# Designing a minibinder against GlpE

The target is the thiosulfate sulfurtransferase GlpE from Pseudomonadota.

Target sequence: MGNYKRISVDEVQGIISDDTTVVDVRDPDSYSAGHLENSVLLSNENIHQFIDNTDKSKPVIVYCYRGNSSQDAATFLCDHGFLNVYSMDGGFEDWIANDYKSVVASS

Starting binder sequence: NEEEAADEEEQERLEGEAKDIIFIYLLLKQTGEEESAASIMAKLMKVMSKMSSKVRRRIIALLEERLARMD

Modelled complex:
Amino acid sequence: MGNYKRISVDEVQGIISDDTTVVDVRDPDSYSAGHLENSVLLSNENIHQFIDNTDKSKPVIVYCYRGNSSQDAATFLCDHGFLNVYSMDGGFEDWIANDYKSVVASS
Amino acid sequence: NEEEAADEEEQERLEGEAKDIIFIYLLLKQTGEEESAASIMAKLMKVMSKMSSKVRRRIIALLEERLARMD
Repeated sequence: MGNYKRISVDEVQGIISDDTTVVDVRDPDSYSAGHLENSVLLSNENIHQFIDNTDKSKPVIVYCYRGNSSQDAATFLCDHGFLNVYSMDGGFEDWIANDYKSVVASS
Repeated sequence: NEEEAADEEEQERLEGEAKDIIFIYLLLKQTGEEESAASIMAKLMKVMSKMSSKVRRRIIALLEERLARMD
């Protein structure tokens, strides 16, 4: 089992690509109100599908509001075979404080 | 009132933290990670101990609602 790594919002901005999976583990209302562009909301409702269908060899970046709970989620993913997992320090709060791209969904 | 505003800001911080913890807890319960789920619940209880009664009741209601939706 691999260990996850902690990564800053600046580092995330620099490495996001089409091959990077970005996972939001916040509550659904927070995700709808604003999230990283192209991030996937990961919850109890889709976790089994995510584990079964996601390429575990590609980088996965996990974030929450402030970067604490995403470390627990990152550990979970490592334990389920994900080989290259990062937890974003500072979470969505730091991302928006740095004016990086986010999507606001009204639905 | 400045004390009310500062307390409100701290309560908002605690509420956001608790929401994050709740959804990790639900994910762990859904996947059968019972030891990890128990550890996360202890973390949630510690955060809730710092809340006003109003915020704590909102967090408890959220948790109960989401647990009722599982299976």

All structures and binding effects here are inferred by computation, not observed in experiments.

## The binder's first helix and its neighbours

Probably, the first candidate, L27Y/R66S, leaves the binder holding the target far less tightly than the starting design, which remains the running best. Binder L27, in helix 1, rests against target L42, I47 and F76, while binder R66, in helix 3, only grazes target P28 and E45. The candidate cannot be placed reliably on the target. Tyrosine may be too bulky for this hydrophobic patch, though R66S could also contribute.

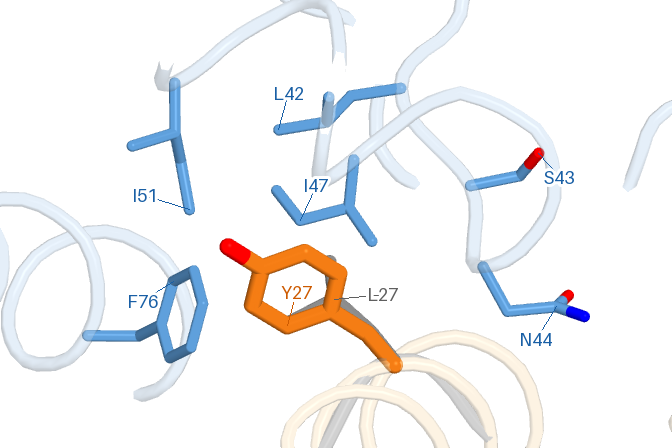
L27Y, overlaid on the earlier design's pose near target L42, I47 and F76, with the old side chain gray, the new one orange and target residues blue. These views use one predicted model apiece and draw its polar contacts as dashes; the text counts only contacts that most of the models share.

The predicted effect of E17K/F23W on binding, judged against the running best, is a large reduction. In helix 1, position 17 has no lasting contact either way. Binder F23 lies against target D27 and P28; tryptophan also reaches V25, R26 and S43 and hydrogen-bonds to the backbone of R26 and L42. Binder Q30 gains a hydrogen bond to target N44. These added contacts do not explain the loss.

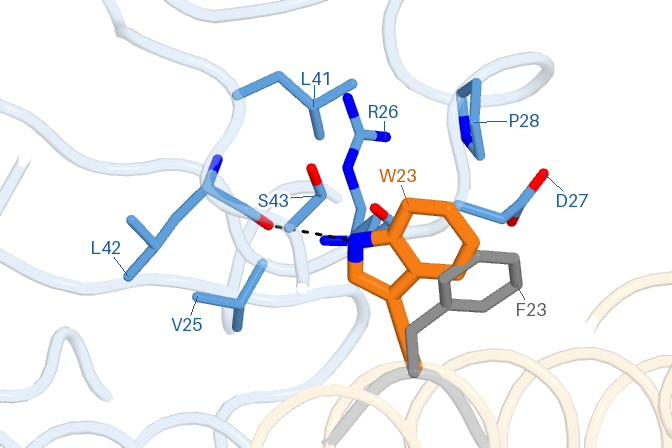
F23W beside target V25, R26, D27, P28, L42 and S43.

Next to the running best, the E17L/I21F variant is expected to bind worse. Both helix 1 substitutions add contact: L17 meets target N68, and F21 settles against target S69, which I21 only brushed. Both target residues are polar, so covering them with hydrophobic groups may displace water for little return.

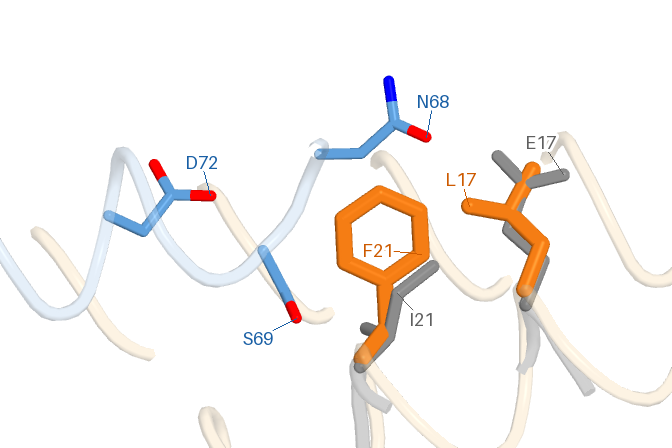
E17L and I21F near target N68, S69 and D72.

Change: E17Q/D20A. Predicted effect on the binder's hold on the target: much looser. Binder E17 has no lasting contact, but D20, a turn along helix 1, hydrogen-bonds to the backbone of target Y65. Alanine's side chain cannot make that bond, a plausible reason why the candidate finds no dependable binding position.

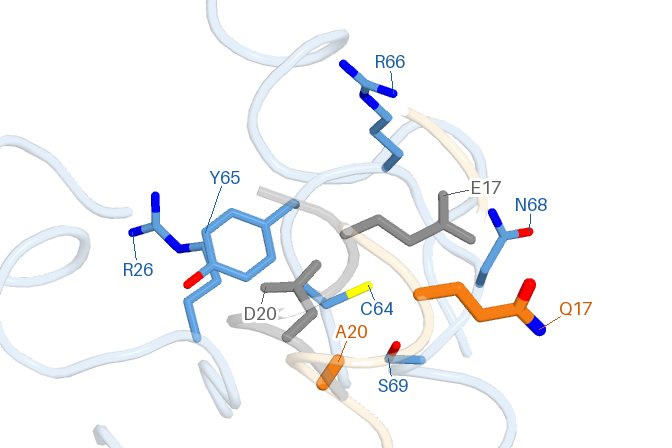
E17Q and D20A near target C64, Y65, R66 and N68.

Probably, K19R/L26N leaves the binder gripping the target far less tightly. In helix 1, K19 skims target D27 and L26 leans on target N44. The new contacts are unknown because the modelled complex is uncertain. Arginine keeps the charge, whereas asparagine gives up hydrophobic surface and favors helices less than leucine, making L26N the likelier culprit.

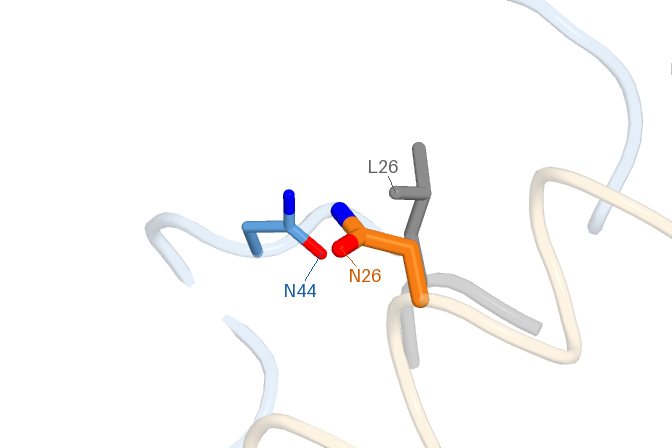
L26N beside target N44.

## The target's hydrophobic patch and D72

The computed effect of L27M/I40Y on binding is a large reduction. Binder L27 loses its branched shape at the target's L42, I47 and F76 patch, and I40, in helix 2 beside target D72, becomes a large aromatic. No trustworthy arrangement emerges. Methionine's flexibility or tyrosine's bulk could be responsible.

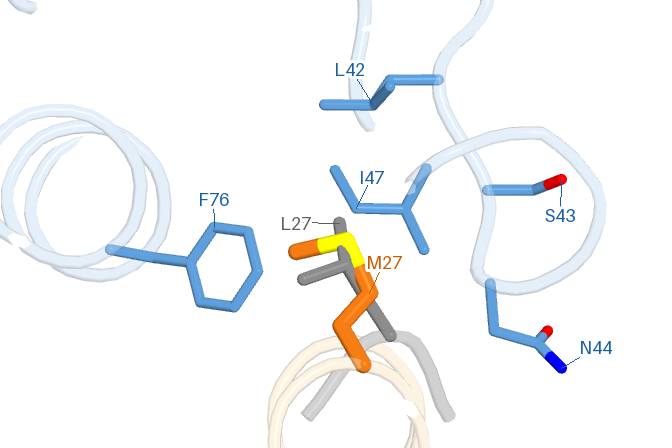
L27M among target L42, S43, N44, I47 and F76.

Next to the running best, the L26K/L27T variant is predicted to bind far worse. Two helix 1 leucines, one against target N44 and one on the hydrophobic patch, become charged and polar respectively, and the binder's placement becomes unreliable. Threonine probably covers less of the patch while bringing a hydroxyl that is costly to bury.

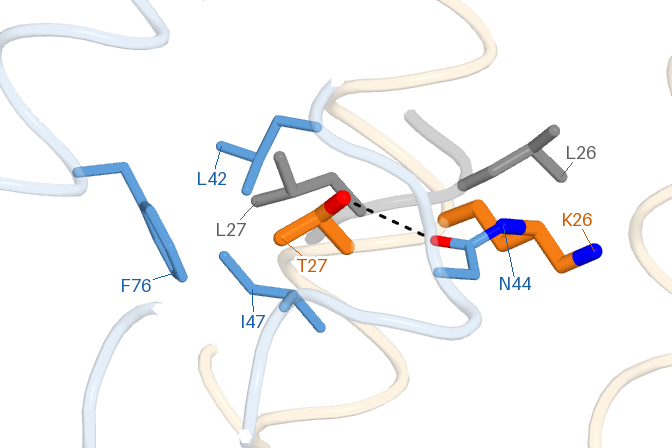
L26K and L27T near target L42, N44, I47 and F76.

Change: K43R/R66K. Modelled effect on the binder's hold: much looser. In helix 2, arginine keeps the salt bridge that K43 makes with target D72. In helix 3, lysine loses binder R66's faint contact with target P28 and E45. So small a difference does not account for the result, although both candidates that replace binder R66 fare badly.

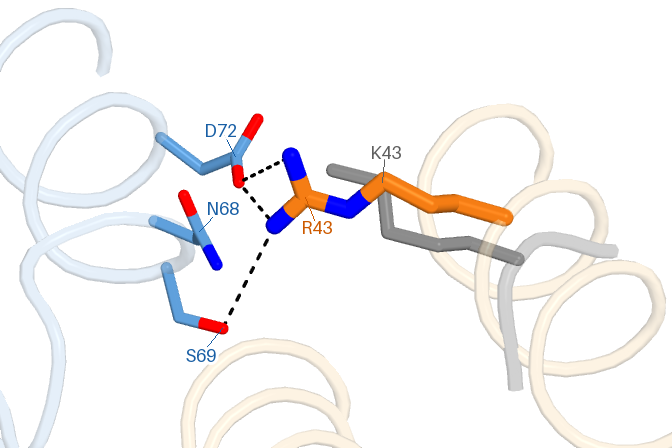
K43R near target N68, S69 and D72.

Probably, I24L/L27I leaves the binder holding the target more tightly. In helix 1, I24 contacts target V25, S69 and A73, whereas leucine lies against D72 and A73. Isoleucine at 27 keeps target L42, I47 and F76 and adds S43. Both substitutions preserve size and hydrophobicity while moving a branch, which suggests a better fit of shapes, though neither can be credited alone. The gain comes despite binder R13 now lying close to the like charge of target R66. This candidate becomes the running best.

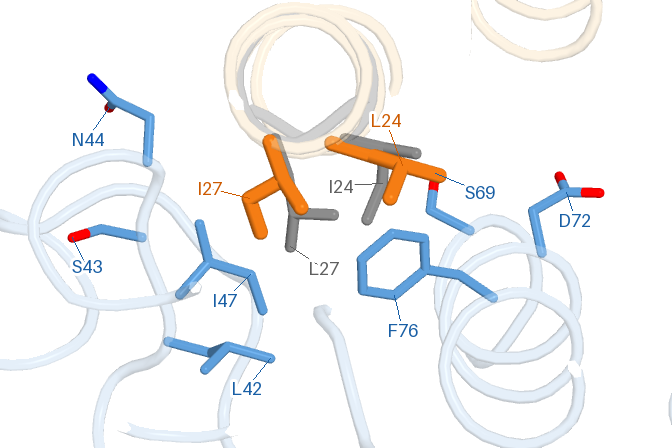
I24L and L27I near target L42, S43, I47, D72 and F76.

The predicted effect of F23M/L24M on binding, judged against this new running best, is roughly neutral. Binder M23 keeps phenylalanine's contacts with target D27 and P28. M24 keeps target D72 and A73 and reaches F76, while binder E33 loses touch with F76. Together, these positions seem to tolerate flexible hydrophobic side chains. The running best keeps F23 and L24.

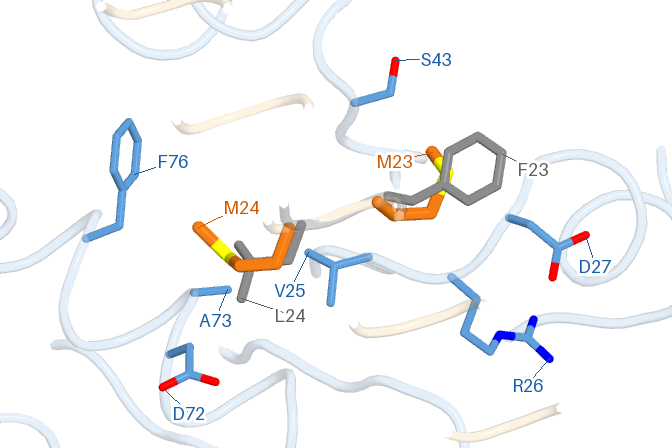
F23M and L24M near target D27, D72, A73 and F76.

Next to the running best, the L28N/I40R variant is expected to bind far worse. Binder L28, in helix 1, touches target F76, and I40 touches target D72. Arginine could in principle pair with that aspartate, but the model cannot settle on a complex. Losing two hydrophobic side chains may weaken both the interface and the packing between the binder's helices.

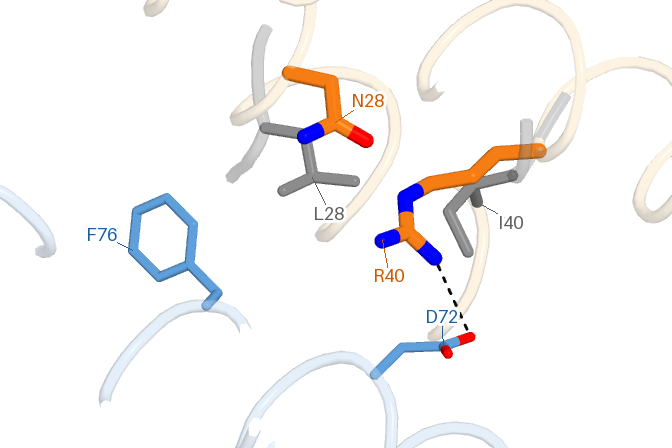
L28N and I40R near target D72 and F76.

## The target's R26 loop and the rim at H80

Change: F23R/Q30K. Predicted effect on the binder's hold: much looser. Binder R23 keeps target D27 and P28, adds R26 and S43, and hydrogen-bonds to the backbone of R26 and L42. Further along helix 1, K30 retains glutamine's contacts with target N44 and I47 and its backbone hydrogen bond to H48, and presses against H48 too. Binder D20 also meets target R26. The contacts give no clear cause, though burying new charges may be costly.

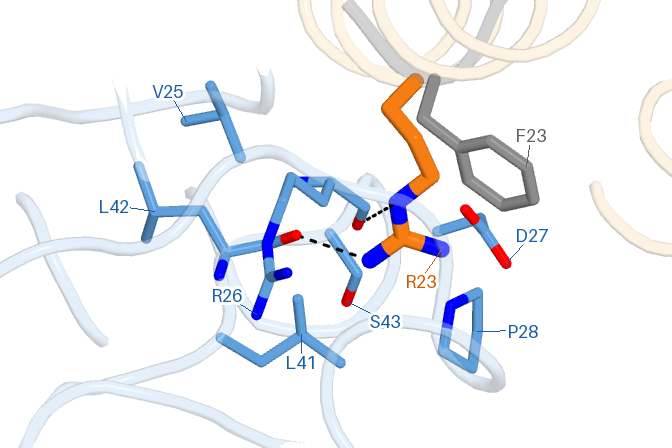
F23R beside target R26, D27, P28, L42 and S43.

Probably, F23W/E33Y leaves the binder holding the target less tightly. Tryptophan again spreads across target V25 to P28 and S43, bonding to the backbone of R26 and L42, and binder M70 gains contact with target N44. In the loop after helix 1, E33 touches target F76 and hydrogen-bonds to H80; tyrosine touches both but loses the bond. That loss may matter, although tryptophan has now appeared in two weaker candidates.

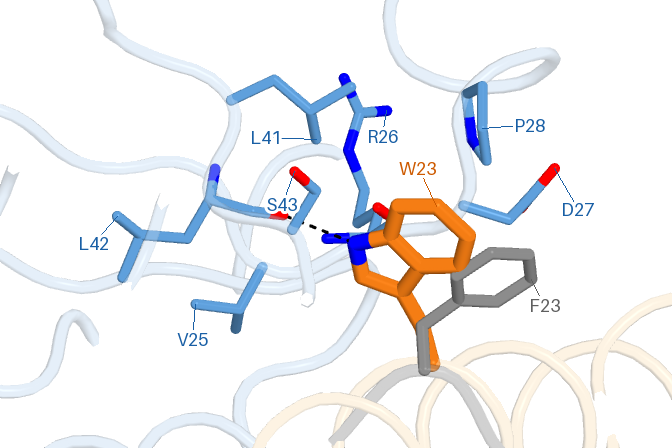
F23W beside target V25, R26, D27, P28, L42 and S43.

The computed effect of D20Y/F23H on binding is a large reduction. Binder D20 lies against target C64 and Y65 and bonds to the Y65 backbone. Tyrosine gives up that bond and C64, touching R26, D27 and Y65 and bonding to S30. Binder H23 reaches the same target backbone as tryptophan and arginine, and Q30 gains a bond to target N44. These new bonds apparently cannot compensate, perhaps because the aspartate's bond helps position helix 1.

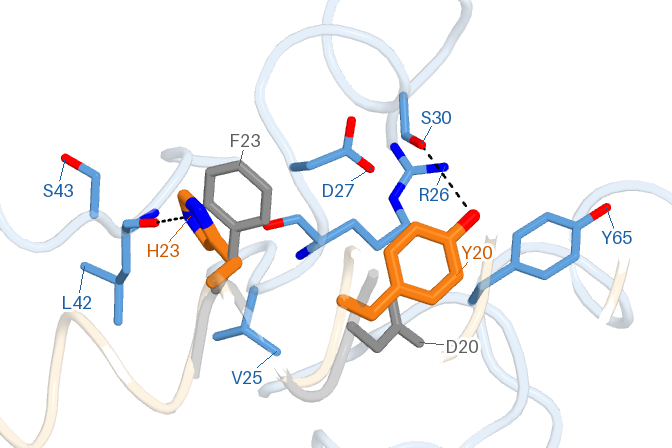
D20Y and F23H near target R26, D27, S30, L42 and Y65.

Next to the running best, the K19S/E33K variant is predicted to bind worse. Binder S19, like the lysine it replaces, only grazes target D27. K33 stays against target F76 and H80 but lacks the hydrogen bond. Glutamate can accept a bond from histidine and a charged lysine cannot, which may explain the decline, though removing K19's charge near an aspartate could contribute.

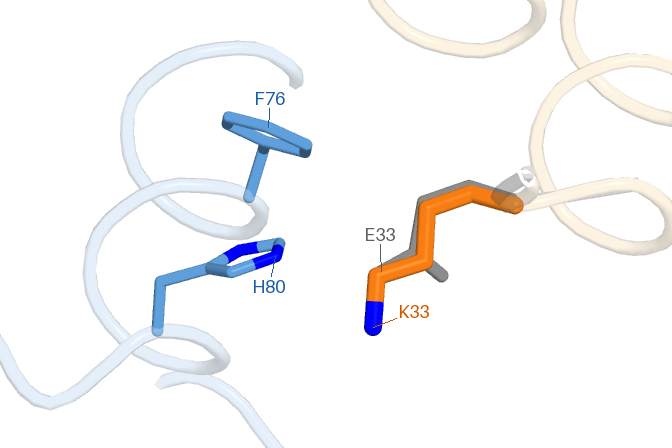
E33K beside target F76 and H80.

## Around target N68, Y65 and R66

Change: E17D/L24E. Expected effect on the binder's hold: much looser. Binder E17 lightly touches target N68 in the running best, and L24 lies against target D72 and A73. The candidate has no reliable docked position. Glutamate at 24 would bring a negative charge beside D72, at a position where isoleucine, leucine and methionine have all been accommodated, so repulsion and charge burial are plausible causes.

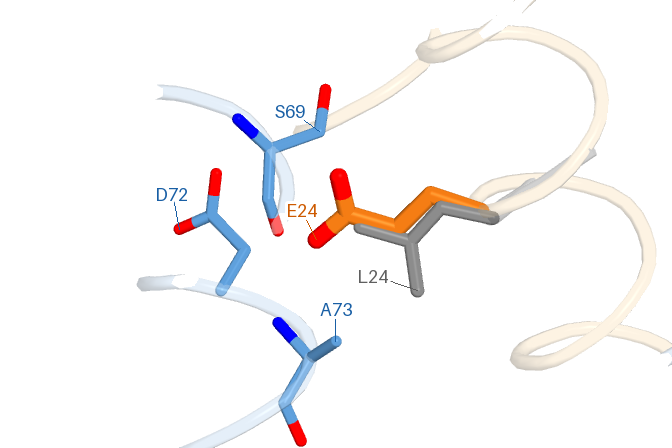
L24E, overlaid on the earlier design's pose near target S69, D72 and A73.

Probably, D20T/Q30M leaves the binder holding the target less tightly. Binder T20 contacts target V25 and R26, abandoning C64 and the bond to Y65. M30 keeps target N44 and I47, leans on H48 and preserves the backbone bond there, while binder R69 gains a salt bridge with target E45. As with alanine and tyrosine, losing the aspartate at 20 is a likely cost.

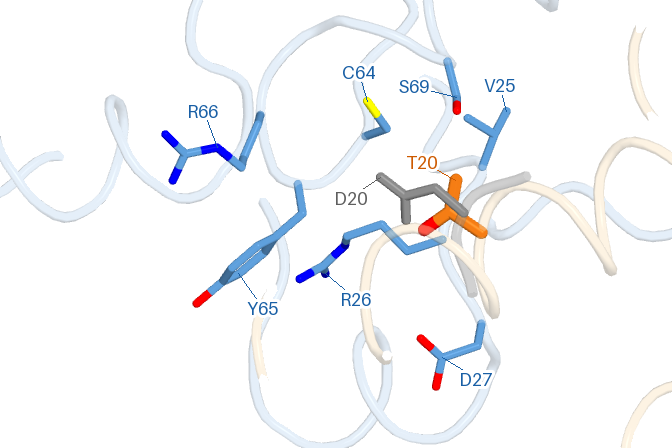
D20T near target V25, R26, C64 and Y65.

The predicted effect of R13H/G16Q on binding, judged against the running best, is an improvement. Early in helix 1, binder R13 lies against target R66, positive charge beside positive charge. Histidine, usually neutral, keeps the contact and hydrogen-bonds to target Y65 and R66. Binder G16 has no lasting contact, whereas glutamine bonds to target S30 and rests on Y65. Binder R69 also pairs with target E45. Relieved repulsion, new bonds and a helix stabilized by replacing glycine could all contribute. Both substitutions enter the running best.

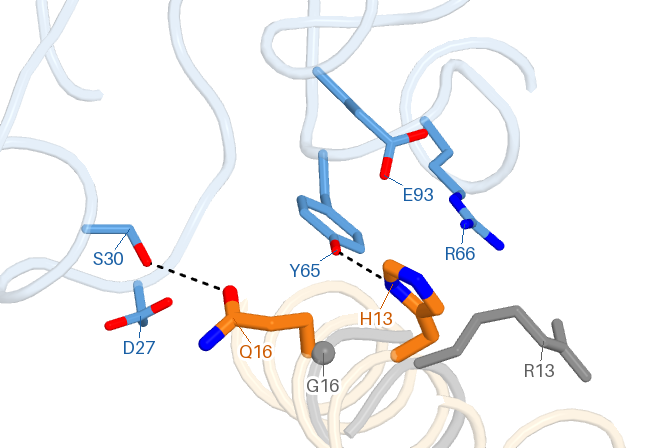
R13H and G16Q near target S30, Y65 and R66.

## The binder's loop and second helix

Next to the running best, the E33Q/I40K variant is expected to bind worse. Binder Q33 keeps target F76 but loses the bond to H80. K40 turns isoleucine's contact with target D72 into a salt bridge, and L24 gains contact with target S69. However, the hydrogen bonds from binder H13, Q16 and E17 to target Y65, S30 and N68, respectively, disappear. The new bridge may add little because binder K43 already pairs with D72, and the distant losses suggest a shift of helix 1.

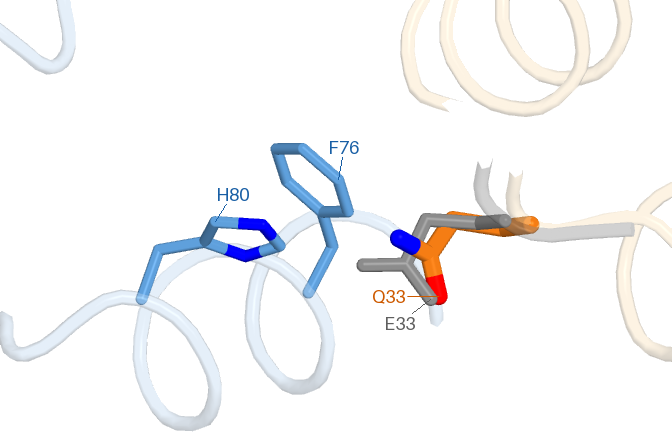
E33Q beside target F76 and H80.

## The whole interface

The best design overall carries R13H/G16Q/I24L/L27I. It is predicted to bind far better than the starting design, with a confidently modelled interface.

Final binder sequence: NEEEAADEEEQEHLEQEAKDIIFLYLILKQTGEEESAASIMAKLMKVMSKMSSKVRRRIIALLEERLARMD

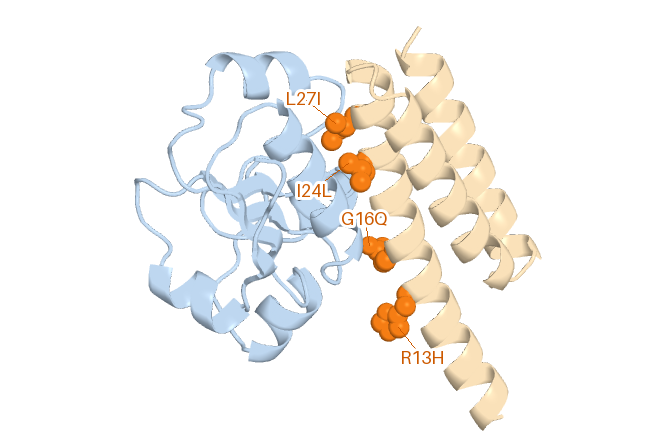
The final complex, with the target pale blue, the binder pale orange and side chains that differ from the start as orange spheres.

Because every candidate pairs two substitutions, preferences at single positions remain inferences. The predictions favor a hydrophobic centre on binder helix 1: isoleucine at 27 against target L42, I47 and F76, and leucine at 24 against A73, supported by L26, L28 and T31. Phenylalanine suits position 23, by target P28, and methionines at 23 and 24 together do about as well.

Around that centre, the predictions favor specific polar partners. Binder H13 and Q16 engage target Y65, R66 and S30, E17 bonds to N68, and D20 bonds to the Y65 backbone despite the like charge of target D27 nearby. Binder Q30 lies by target N44 and I47, E33 bonds to H80, and K43 and R69 pair with D72 and E45. Isoleucine remains the preferred choice at binder position 40.

The predictions discourage polar or charged replacements in the hydrophobic centre, an acid at binder position 24, and giving up binder D20, E33 or R66. They also disfavor tryptophan, arginine and histidine at binder position 23: each adds hydrogen bonds to the target's backbone, yet appears only in candidates predicted to bind less well.